# Nanobody design against an ArnR1-like winged helix-turn-helix protein

The target is an ArnR1-like winged helix-turn-helix domain-containing protein, possibly a single domain of it.

Target sequence: MVLVKHYRSRIRIYFEILETIRLEGRAPPTHILYRANLSHERLQRYLAELKQVGAIEELVEDGRRWYRLTAKGANLLAALRRVIEFMEALGLPC

Starting nanobody (VHH): QVQLQESGGGLVQAGGSLRLSCAASGNISNLFFMGWYRQAPGKEREFVAAIFVLNFTVYADSVKGRFTISRDNAKNTVYLQMNSLKPEDTAVYYCASQSKKYWGQGTQVTVSS

Here is the predicted structure of the unmutated complex.
Amino acid sequence: MVLVKHYRSRIRIYFEILETIRLEGRAPPTHILYRANLSHERLQRYLAELKQVGAIEELVEDGRRWYRLTAKGANLLAALRRVIEFMEALGLPC
Amino acid sequence: QVQLQESGGGLVQAGGSLRLSCAASGNISNLFFMGWYRQAPGKEREFVAAIFVLNFTVYADSVKGRFTISRDNAKNTVYLQMNSLKPEDTAVYYCASQSKKYWGQGTQVTVSS
């Protein structure tokens, strides 16, 4: 399974991050890292972008970080799902 | 409700360039991506390009390398720079939102040989 990770688009990566957080209600970075199959450096970059657009918020509790969706984040997740379905129906890489 | 307004279409010779614009107005806080579709006479509407709030872009294979989509967030406007135009690019170009719920009226692009 060499280089399979190179086929995943940024849209699918954002979707997988947000979906992980949705399913858990709030998720620590380690669960997101594992489920999205990302390096620590790449995950930090994606989380920063999602925070900047207001899709997720970071909570710090007892020195530990975790993330949850905002209302905007839930709407973005729904939009990403529809785009992925559209691209797959057209045979476009996603 | 969101309103989309296209502009910039016209007649151009093959090999030429045009830039289309799509201005969005109304309740745009959850408008996460905008895209371009086109419809030639007698054909179905086809996807051309889209841009997302995180500046991710997607292109149909037929336009990759020739068309560039971009966004000016301050103006809530998306642009489609079309270079190296071919007669096969002749169509009405429509701007649309992520749900295809909101469409513009279309702008005609005609490429003569």
């Amino acid at each position: 399974m060499v280089l399979v990770k190179h086929y995943r688009s940024r849209i699918r990566i954002y979707f997988e991050i947000l979906e992980t957080i949705r399913l858990e209600g709030r998720a620590p970075p380690t669960h997101i890292l594992y489920r999205a199959n990302l390096s620590h450096e790449r995950l930090q970059r994606y989380l920063a972008e999602l925070k900047q657009v207001g899709a997720i918020e970071e909570l710090v509790e007892d020195g530990r970080r975790w993330y949850r969706l905002t209302a905007k984040g839930a709407n973005l997740l729904a939009a990403l799902r529809r785009v992925i379905e559209f691209m797959e129906a057209l045979g476009l890489p996603c | 409700q969101v309103q989309l307004q296209e502009s910039g279409g016209g007649l151009v010779q093959a090999g030429g360039s045009l830039r289309l614009s799509c201005a969005a107005s109304g309740n745009i806080s959850n408008l996460f991506f905008m895209g371009w579709y086109r419809q030639a006479p007698g054909k179905e509407r086809e996807f051309v390009a889209a841009i997302f709030v995180l500046n991710f872009t997607v292109y149909a294979d037929s336009v990759k390398g020739r068309f560039t989509i971009s966004r000016d967030n301050a103006k809530n406007t998306v642009y489609l720079q079309m270079n190296s135009l071919k007669p096969e690019d002749t169509a009405v170009y429509y701007c649309a939102s992520q749900s295809k719920k909101y469409w513009g009226q279309g702008t005609q692009v005609t490429v003569s040989s």

The site spans target Ser9 to Tyr14, Val53, and the helical stretch from Leu76 to Leu90 with the loop residue Leu92. Numbering is sequential along each chain and follows no antibody scheme.

All structures and binding effects here are computed and would need testing by experiment. Each design is compared with the parent, the best design so far. Substitutions are always in the nanobody.

## Phe32→Tyr/Asn55→Asp/Phe56→Tyr

These CDR1 and CDR2 residues have no assignable contacts, because the starting nanobody cannot be placed reliably. The design scores level with it and is set aside. Its own pose is equally uncertain.

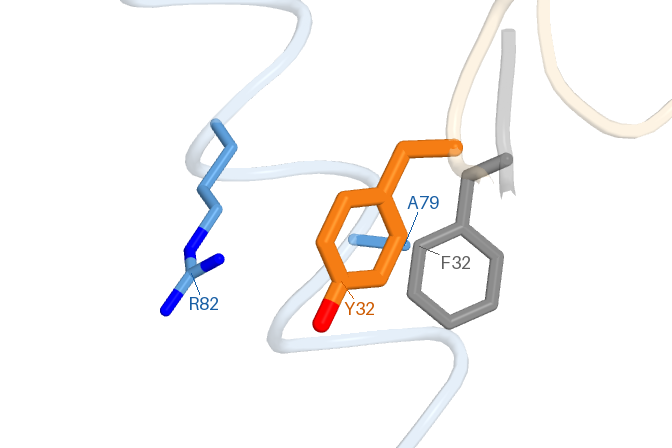
Phe32→Tyr near target Ala79 and Arg82, with the old binder laid onto the new pose (old side chain gray, new orange, target blue). Dashes in these pictures mark polar contacts in a single prediction; the text follows the consensus of the predictions, so the two can differ.

## Phe33→Met/Phe56→Tyr/Lys100→Gly

One residue changes in each CDR, again with no known prior contacts. The combination is predicted to strengthen binding and becomes the parent. A pose emerges: Met33 meets target Phe86, Tyr56 lies against target Ser9 and Ile11, and Gly100 makes no lasting contact. No single substitution can be credited.

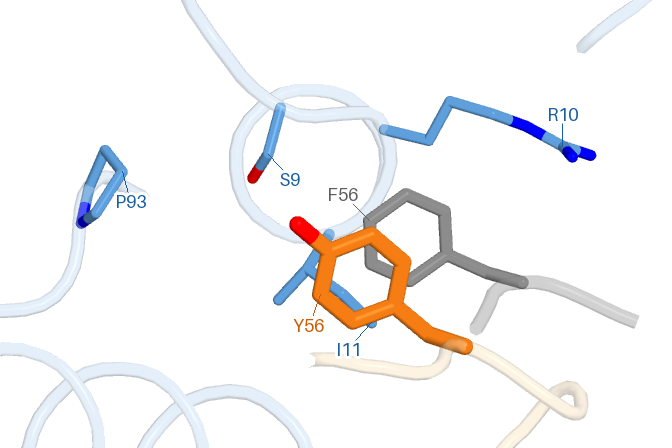
Phe56→Tyr with target Ser9, Arg10, Ile11 and Pro93.

## Phe32→Tyr

Phe32 in CDR1 rests on target Ala79, Arg82 and Val83. Adding a hydroxyl is computed to be favorable, and Tyr32 is kept. It touches only Arg82 in this model, while Tyr56 gains target Met87. A polar-tipped ring may suit the neighboring arginine, though no hydrogen bond appears.

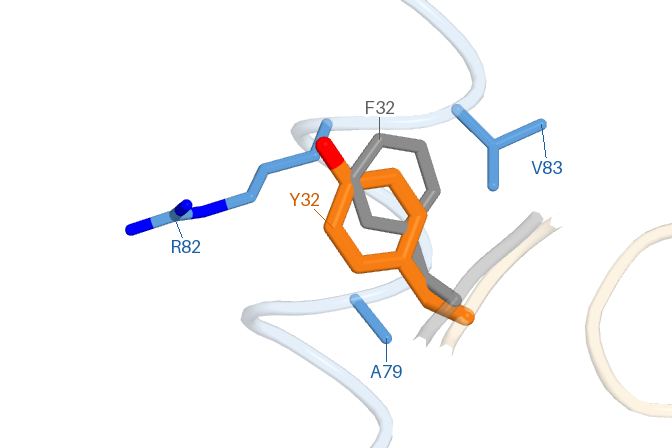
Phe32→Tyr with target Ala79, Arg82 and Val83.

## Leu54→Pro/Asn55→Arg/Val58→Leu

In CDR2, Leu54 contacts target Tyr14 and Leu76, Asn55 grazes target Arg10, and Val58 meets target Met87 and Leu92. The design scores far below the parent and has no dependable pose. Proline may distort the loop, or arginine may repel Arg10, but the effects cannot be separated.

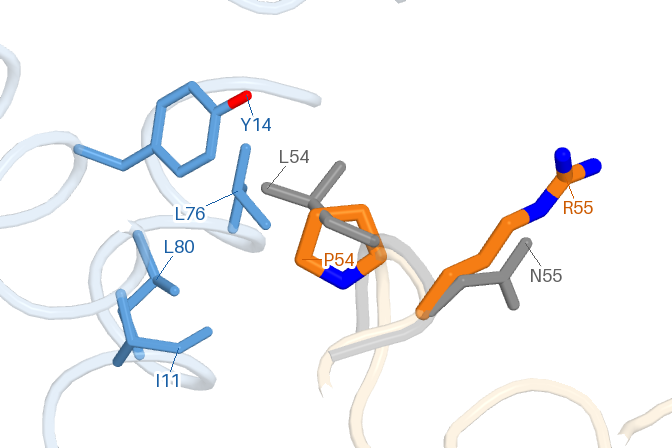
Leu54→Pro and Asn55→Arg overlaid on the parent's pose, with target Ile11, Tyr14, Leu76 and Leu80.

## Tyr32→Asp/Leu54→Val/Asn55→Ala

Tyr32 leans on target Arg82, Leu54 on Tyr14 and Leu76, and Asn55 just reaches Arg10. The modelled interaction gets much weaker, and the placement becomes uncertain. Losing a ring and shortening the leucine together plausibly removes too much packing surface.

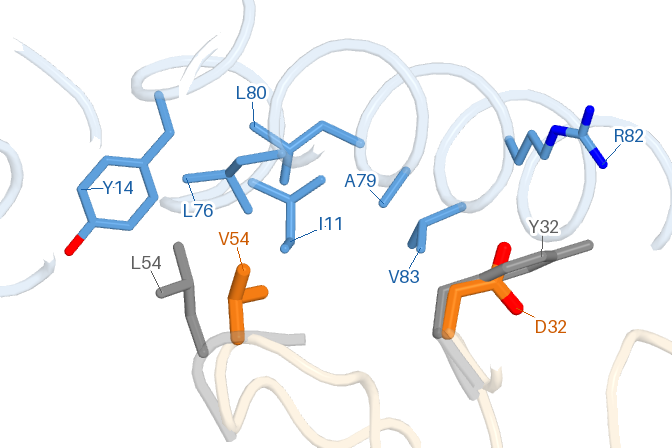
Leu54→Val and Tyr32→Asp overlaid on the parent's pose, with target Ile11, Tyr14, Leu76, Ala79, Leu80, Arg82 and Val83.

## Phe52→Ala

Phe52 in CDR2 presses against target Val83, Phe86 and Met87. Removing its ring is predicted to strengthen binding greatly, giving a new parent. Ala52 touches only Val83, Tyr32 regains that residue, and Val58 loses target Leu92. The ring probably crowded the helix, so a methyl group may let the surrounding residues seat better.

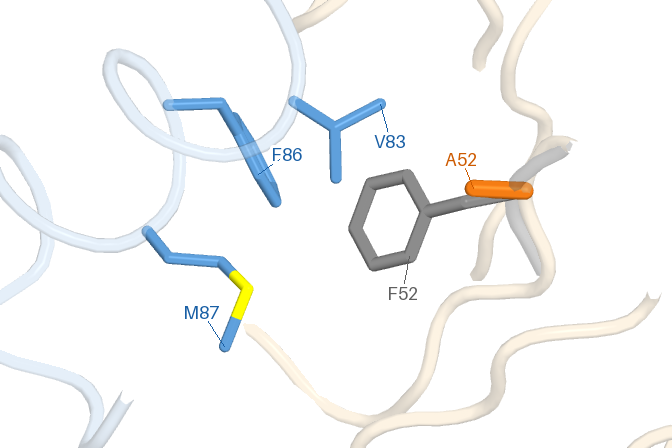
Phe52→Ala with target Val83, Phe86 and Met87.

## Ser99→Tyr

Ser99 in CDR3 sits against target Phe86. Tyrosine here is computed to be unfavorable and is dropped. It still touches Phe86, and Tyr32 even gains a hydrogen bond to target Arg82, so the contacts do not explain the decline.

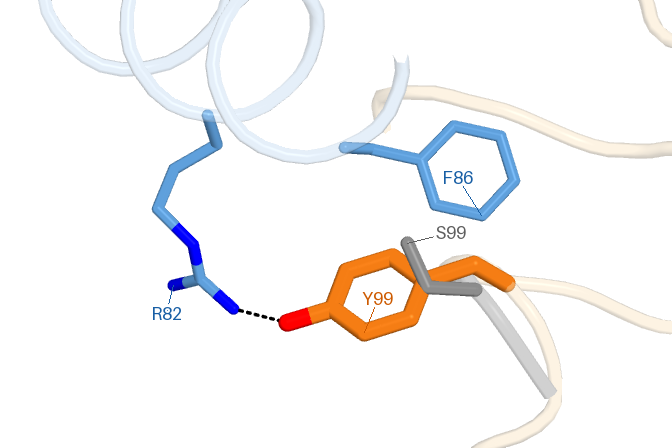
Ser99→Tyr with target Arg82 and Phe86.

## Tyr56→Asp

Tyr56 covers target Ser9, Arg10, Ile11 and Met87. Aspartate is predicted to destabilize the complex severely, leaving no clear pose. Even with Arg10 nearby, a short charged group is probably a poor partner for nonpolar Ile11 and Met87.

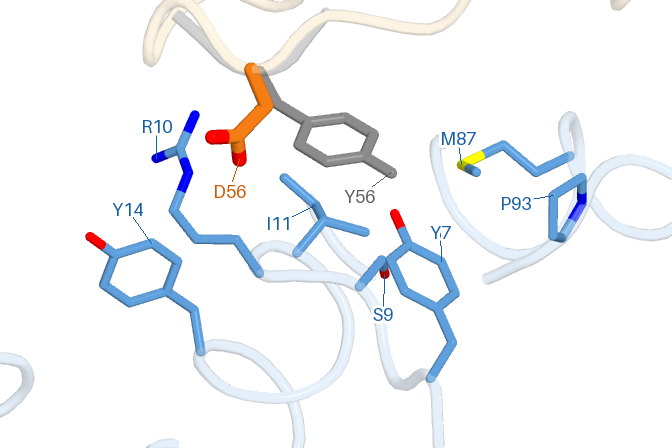
Tyr56→Asp overlaid on the parent's pose, with target Tyr7, Ser9, Arg10, Ile11, Tyr14, Met87 and Pro93.

## Leu54→Ile

Leu54 nestles against target Tyr14 and Leu76, and in this model its backbone hydrogen-bonds to target Arg10. Its isomer scores far below the parent. Ile54 keeps all of these contacts and adds packing on Arg10 and Ile11, so lost contacts are not the explanation. Branching next to the backbone may strain the fit.

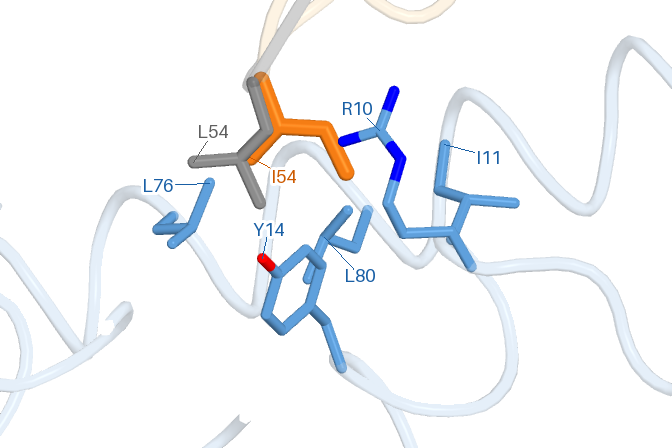
Leu54→Ile with target Arg10, Ile11, Tyr14, Leu76 and Leu80.

## Val58→Ile

Val58 touches target Met87. Isoleucine is predicted to stabilize the complex and is carried forward. Ile58 reaches both Met87 and Phe86, although Tyr56 loses target Ser9. The extra carbon likely fills space along this hydrophobic face.

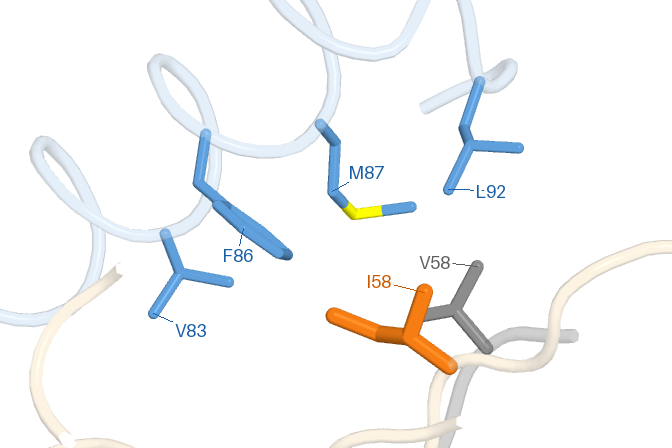
Val58→Ile with target Val83, Phe86, Met87 and Leu92.

## Asn30→Ser

Asn30 in CDR1 has no persistent contact with the target. Predicted binding is essentially unchanged, and the parent stays. Tyr56 recovers target Ser9, but Ser30 also stays clear of the interface, which probably explains the neutral result.

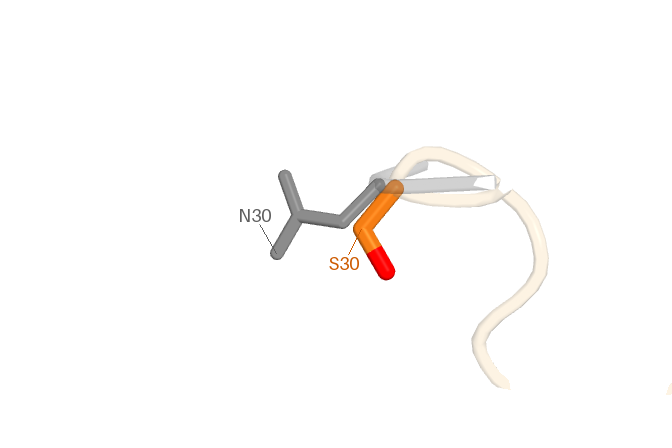
Asn30→Ser, with no target residue close enough to draw.

## Leu54→Lys

Leu54 now lies among target Tyr14, Val53 and Leu76. Lysine is predicted to weaken binding sharply, and the nanobody can no longer be placed with confidence. This nonpolar pocket seems to need leucine's shape, and burying a charge would add a further cost.

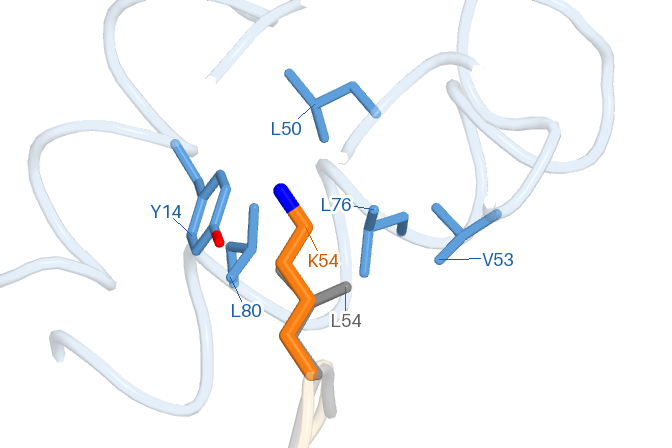
Leu54→Lys overlaid on the parent's pose, with target Tyr14, Leu50, Val53, Leu76 and Leu80.

## Met33→Gly/Asn55→Asp/Ile58→Val

Met33 and Ile58 both contact target Phe86, Ile58 also meets Met87, and Asn55 has no regular partner. The set is computed to be highly unfavorable and yields no reliable pose. Valine at 58 supported a pose earlier, which points toward the other substitutions or their combination. Glycine may leave a gap beside Phe86.

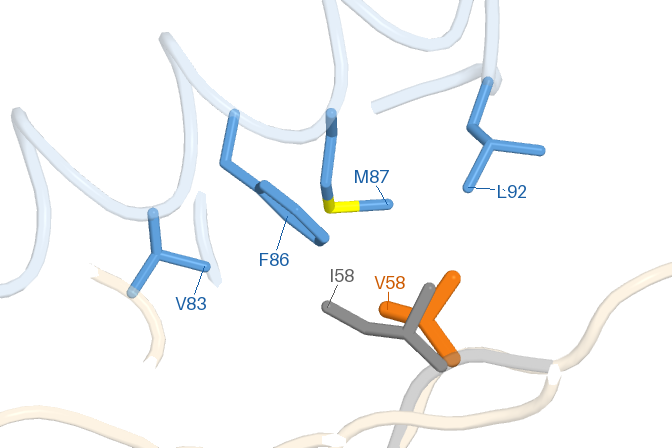
Ile58→Val overlaid on the parent's pose, with target Val83, Phe86, Met87 and Leu92.

## Tyr32→Phe/Leu54→Gln/Tyr56→Phe

Tyr32 spans target Ala79, Arg82 and Val83, Leu54 fills its pocket at Tyr14, Val53 and Leu76, and Tyr56 bridges Ile11 and Met87. The modelled interaction gets far weaker, with no settled pose. Polar glutamine in the pocket is a likely cause, but the lost hydroxyls may contribute.

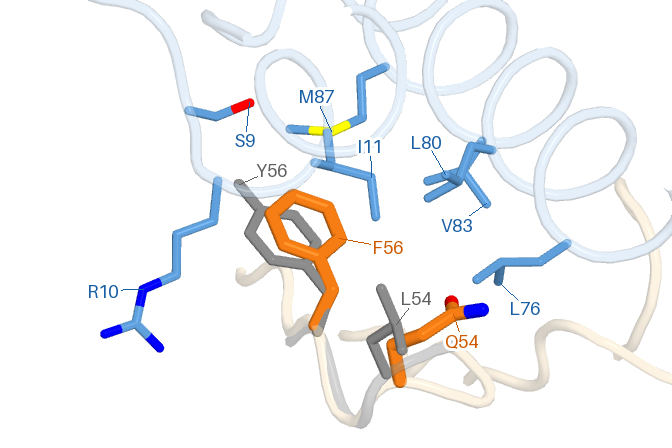
Tyr56→Phe and Leu54→Gln overlaid on the parent's pose, with target Ser9, Arg10, Ile11, Leu76, Leu80, Val83 and Met87.

## Ser99→Asp

Ser99 borders target Phe86. The aspartate design scores about even with the parent and is not adopted. Asp99 leaves Phe86 and only brushes target Arg82, so any charge attraction may merely offset the lost contact.

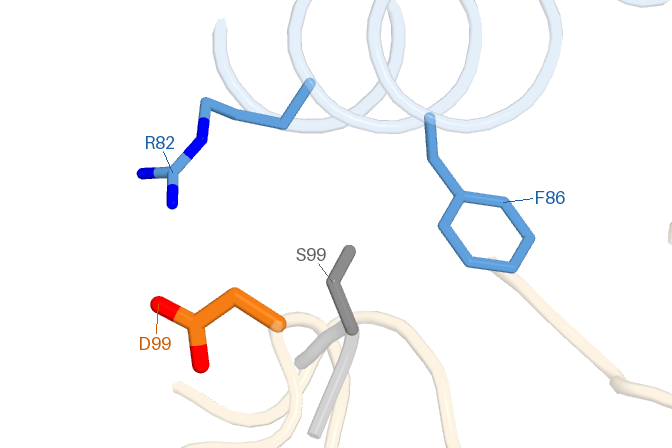
Ser99→Asp with target Arg82 and Phe86.

## Tyr56→Ala

Tyr56 contacts target Ile11 and Met87. Alanine is predicted to weaken binding, though the pose survives. Ala56 retains only Ile11, while Met33, framework Phe47 and Ile58 pick up target Val83, Leu92 and Ile11, respectively. These gains apparently cannot replace the ring. The penalty is smaller than with aspartate, perhaps because no charge is buried.

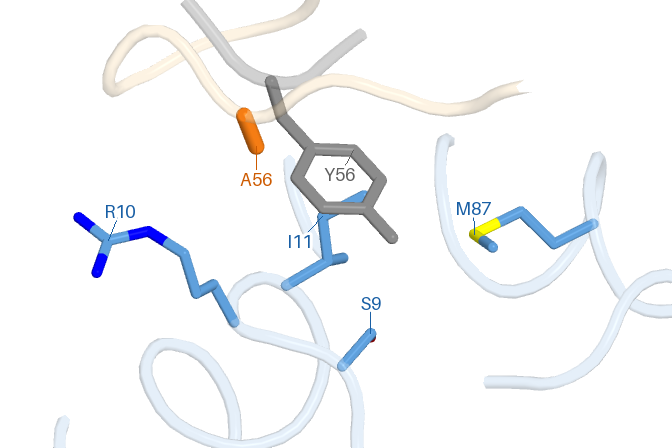
Tyr56→Ala with target Ser9, Arg10, Ile11 and Met87.

## Tyr32→Asn/Leu54→Trp/Ser99→Leu

Tyr32 rests on target Ala79, Arg82 and Val83, Leu54 on Tyr14, Val53 and Leu76, and Ser99 on Phe86. Together the substitutions are predicted to destabilize the complex greatly, and the pose becomes unresolved. Tryptophan may overfill the pocket, although the other changes could share responsibility.

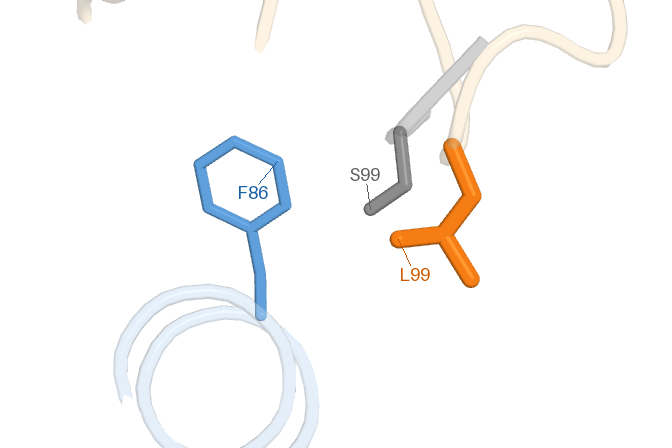
Ser99→Leu overlaid on the parent's pose, with target Phe86.

## Best design and what the target wants

The best design carries Phe32→Tyr/Phe33→Met/Phe52→Ala/Phe56→Tyr/Val58→Ile/Lys100→Gly. It scores far above the start and has a confidently predicted interface.

Final sequence: QVQLQESGGGLVQAGGSLRLSCAASGNISNLYMMGWYRQAPGKEREFVAAIAVLNYTIYADSVKGRFTISRDNAKNTVYLQMNSLKPEDTAVYYCASQSGKYWGQGTQVTVSS

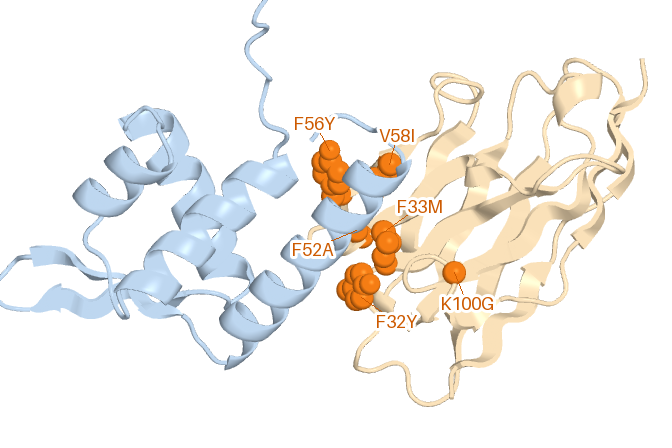
The final complex, with the target pale blue, the nanobody pale orange and side chains that differ from the start as orange spheres.

The predictions favor a mostly hydrophobic surface centered on CDR2. Nanobody Leu54 fits against target Tyr14, Val53 and Leu76, and every design replacing it scores far lower, even with isoleucine. Beside it, the nanobody's own Val53, never varied, meets target Leu76, Ala79 and Leu80. Position 56 favors a tyrosine bridging target Ile11 and Met87.

Along the target helix, the models prefer tyrosine at nanobody position 32 over Ala79, Arg82 and Val83, a small residue at 52 facing Val83, and isoleucine at 58 against Phe86 and Met87. Nanobody Met33, Phe47 and Ser99 also surround target Phe86, with Phe47 reaching Leu90. Positions 30 and 99 tolerate the small polar replacements tried.

The predictions argue against rings at 52 or 99, lysine at 54, and aspartate or alanine at 56. Here, extra contacts alone do not ensure stronger predicted binding: side-chain shape and fit appear to matter more.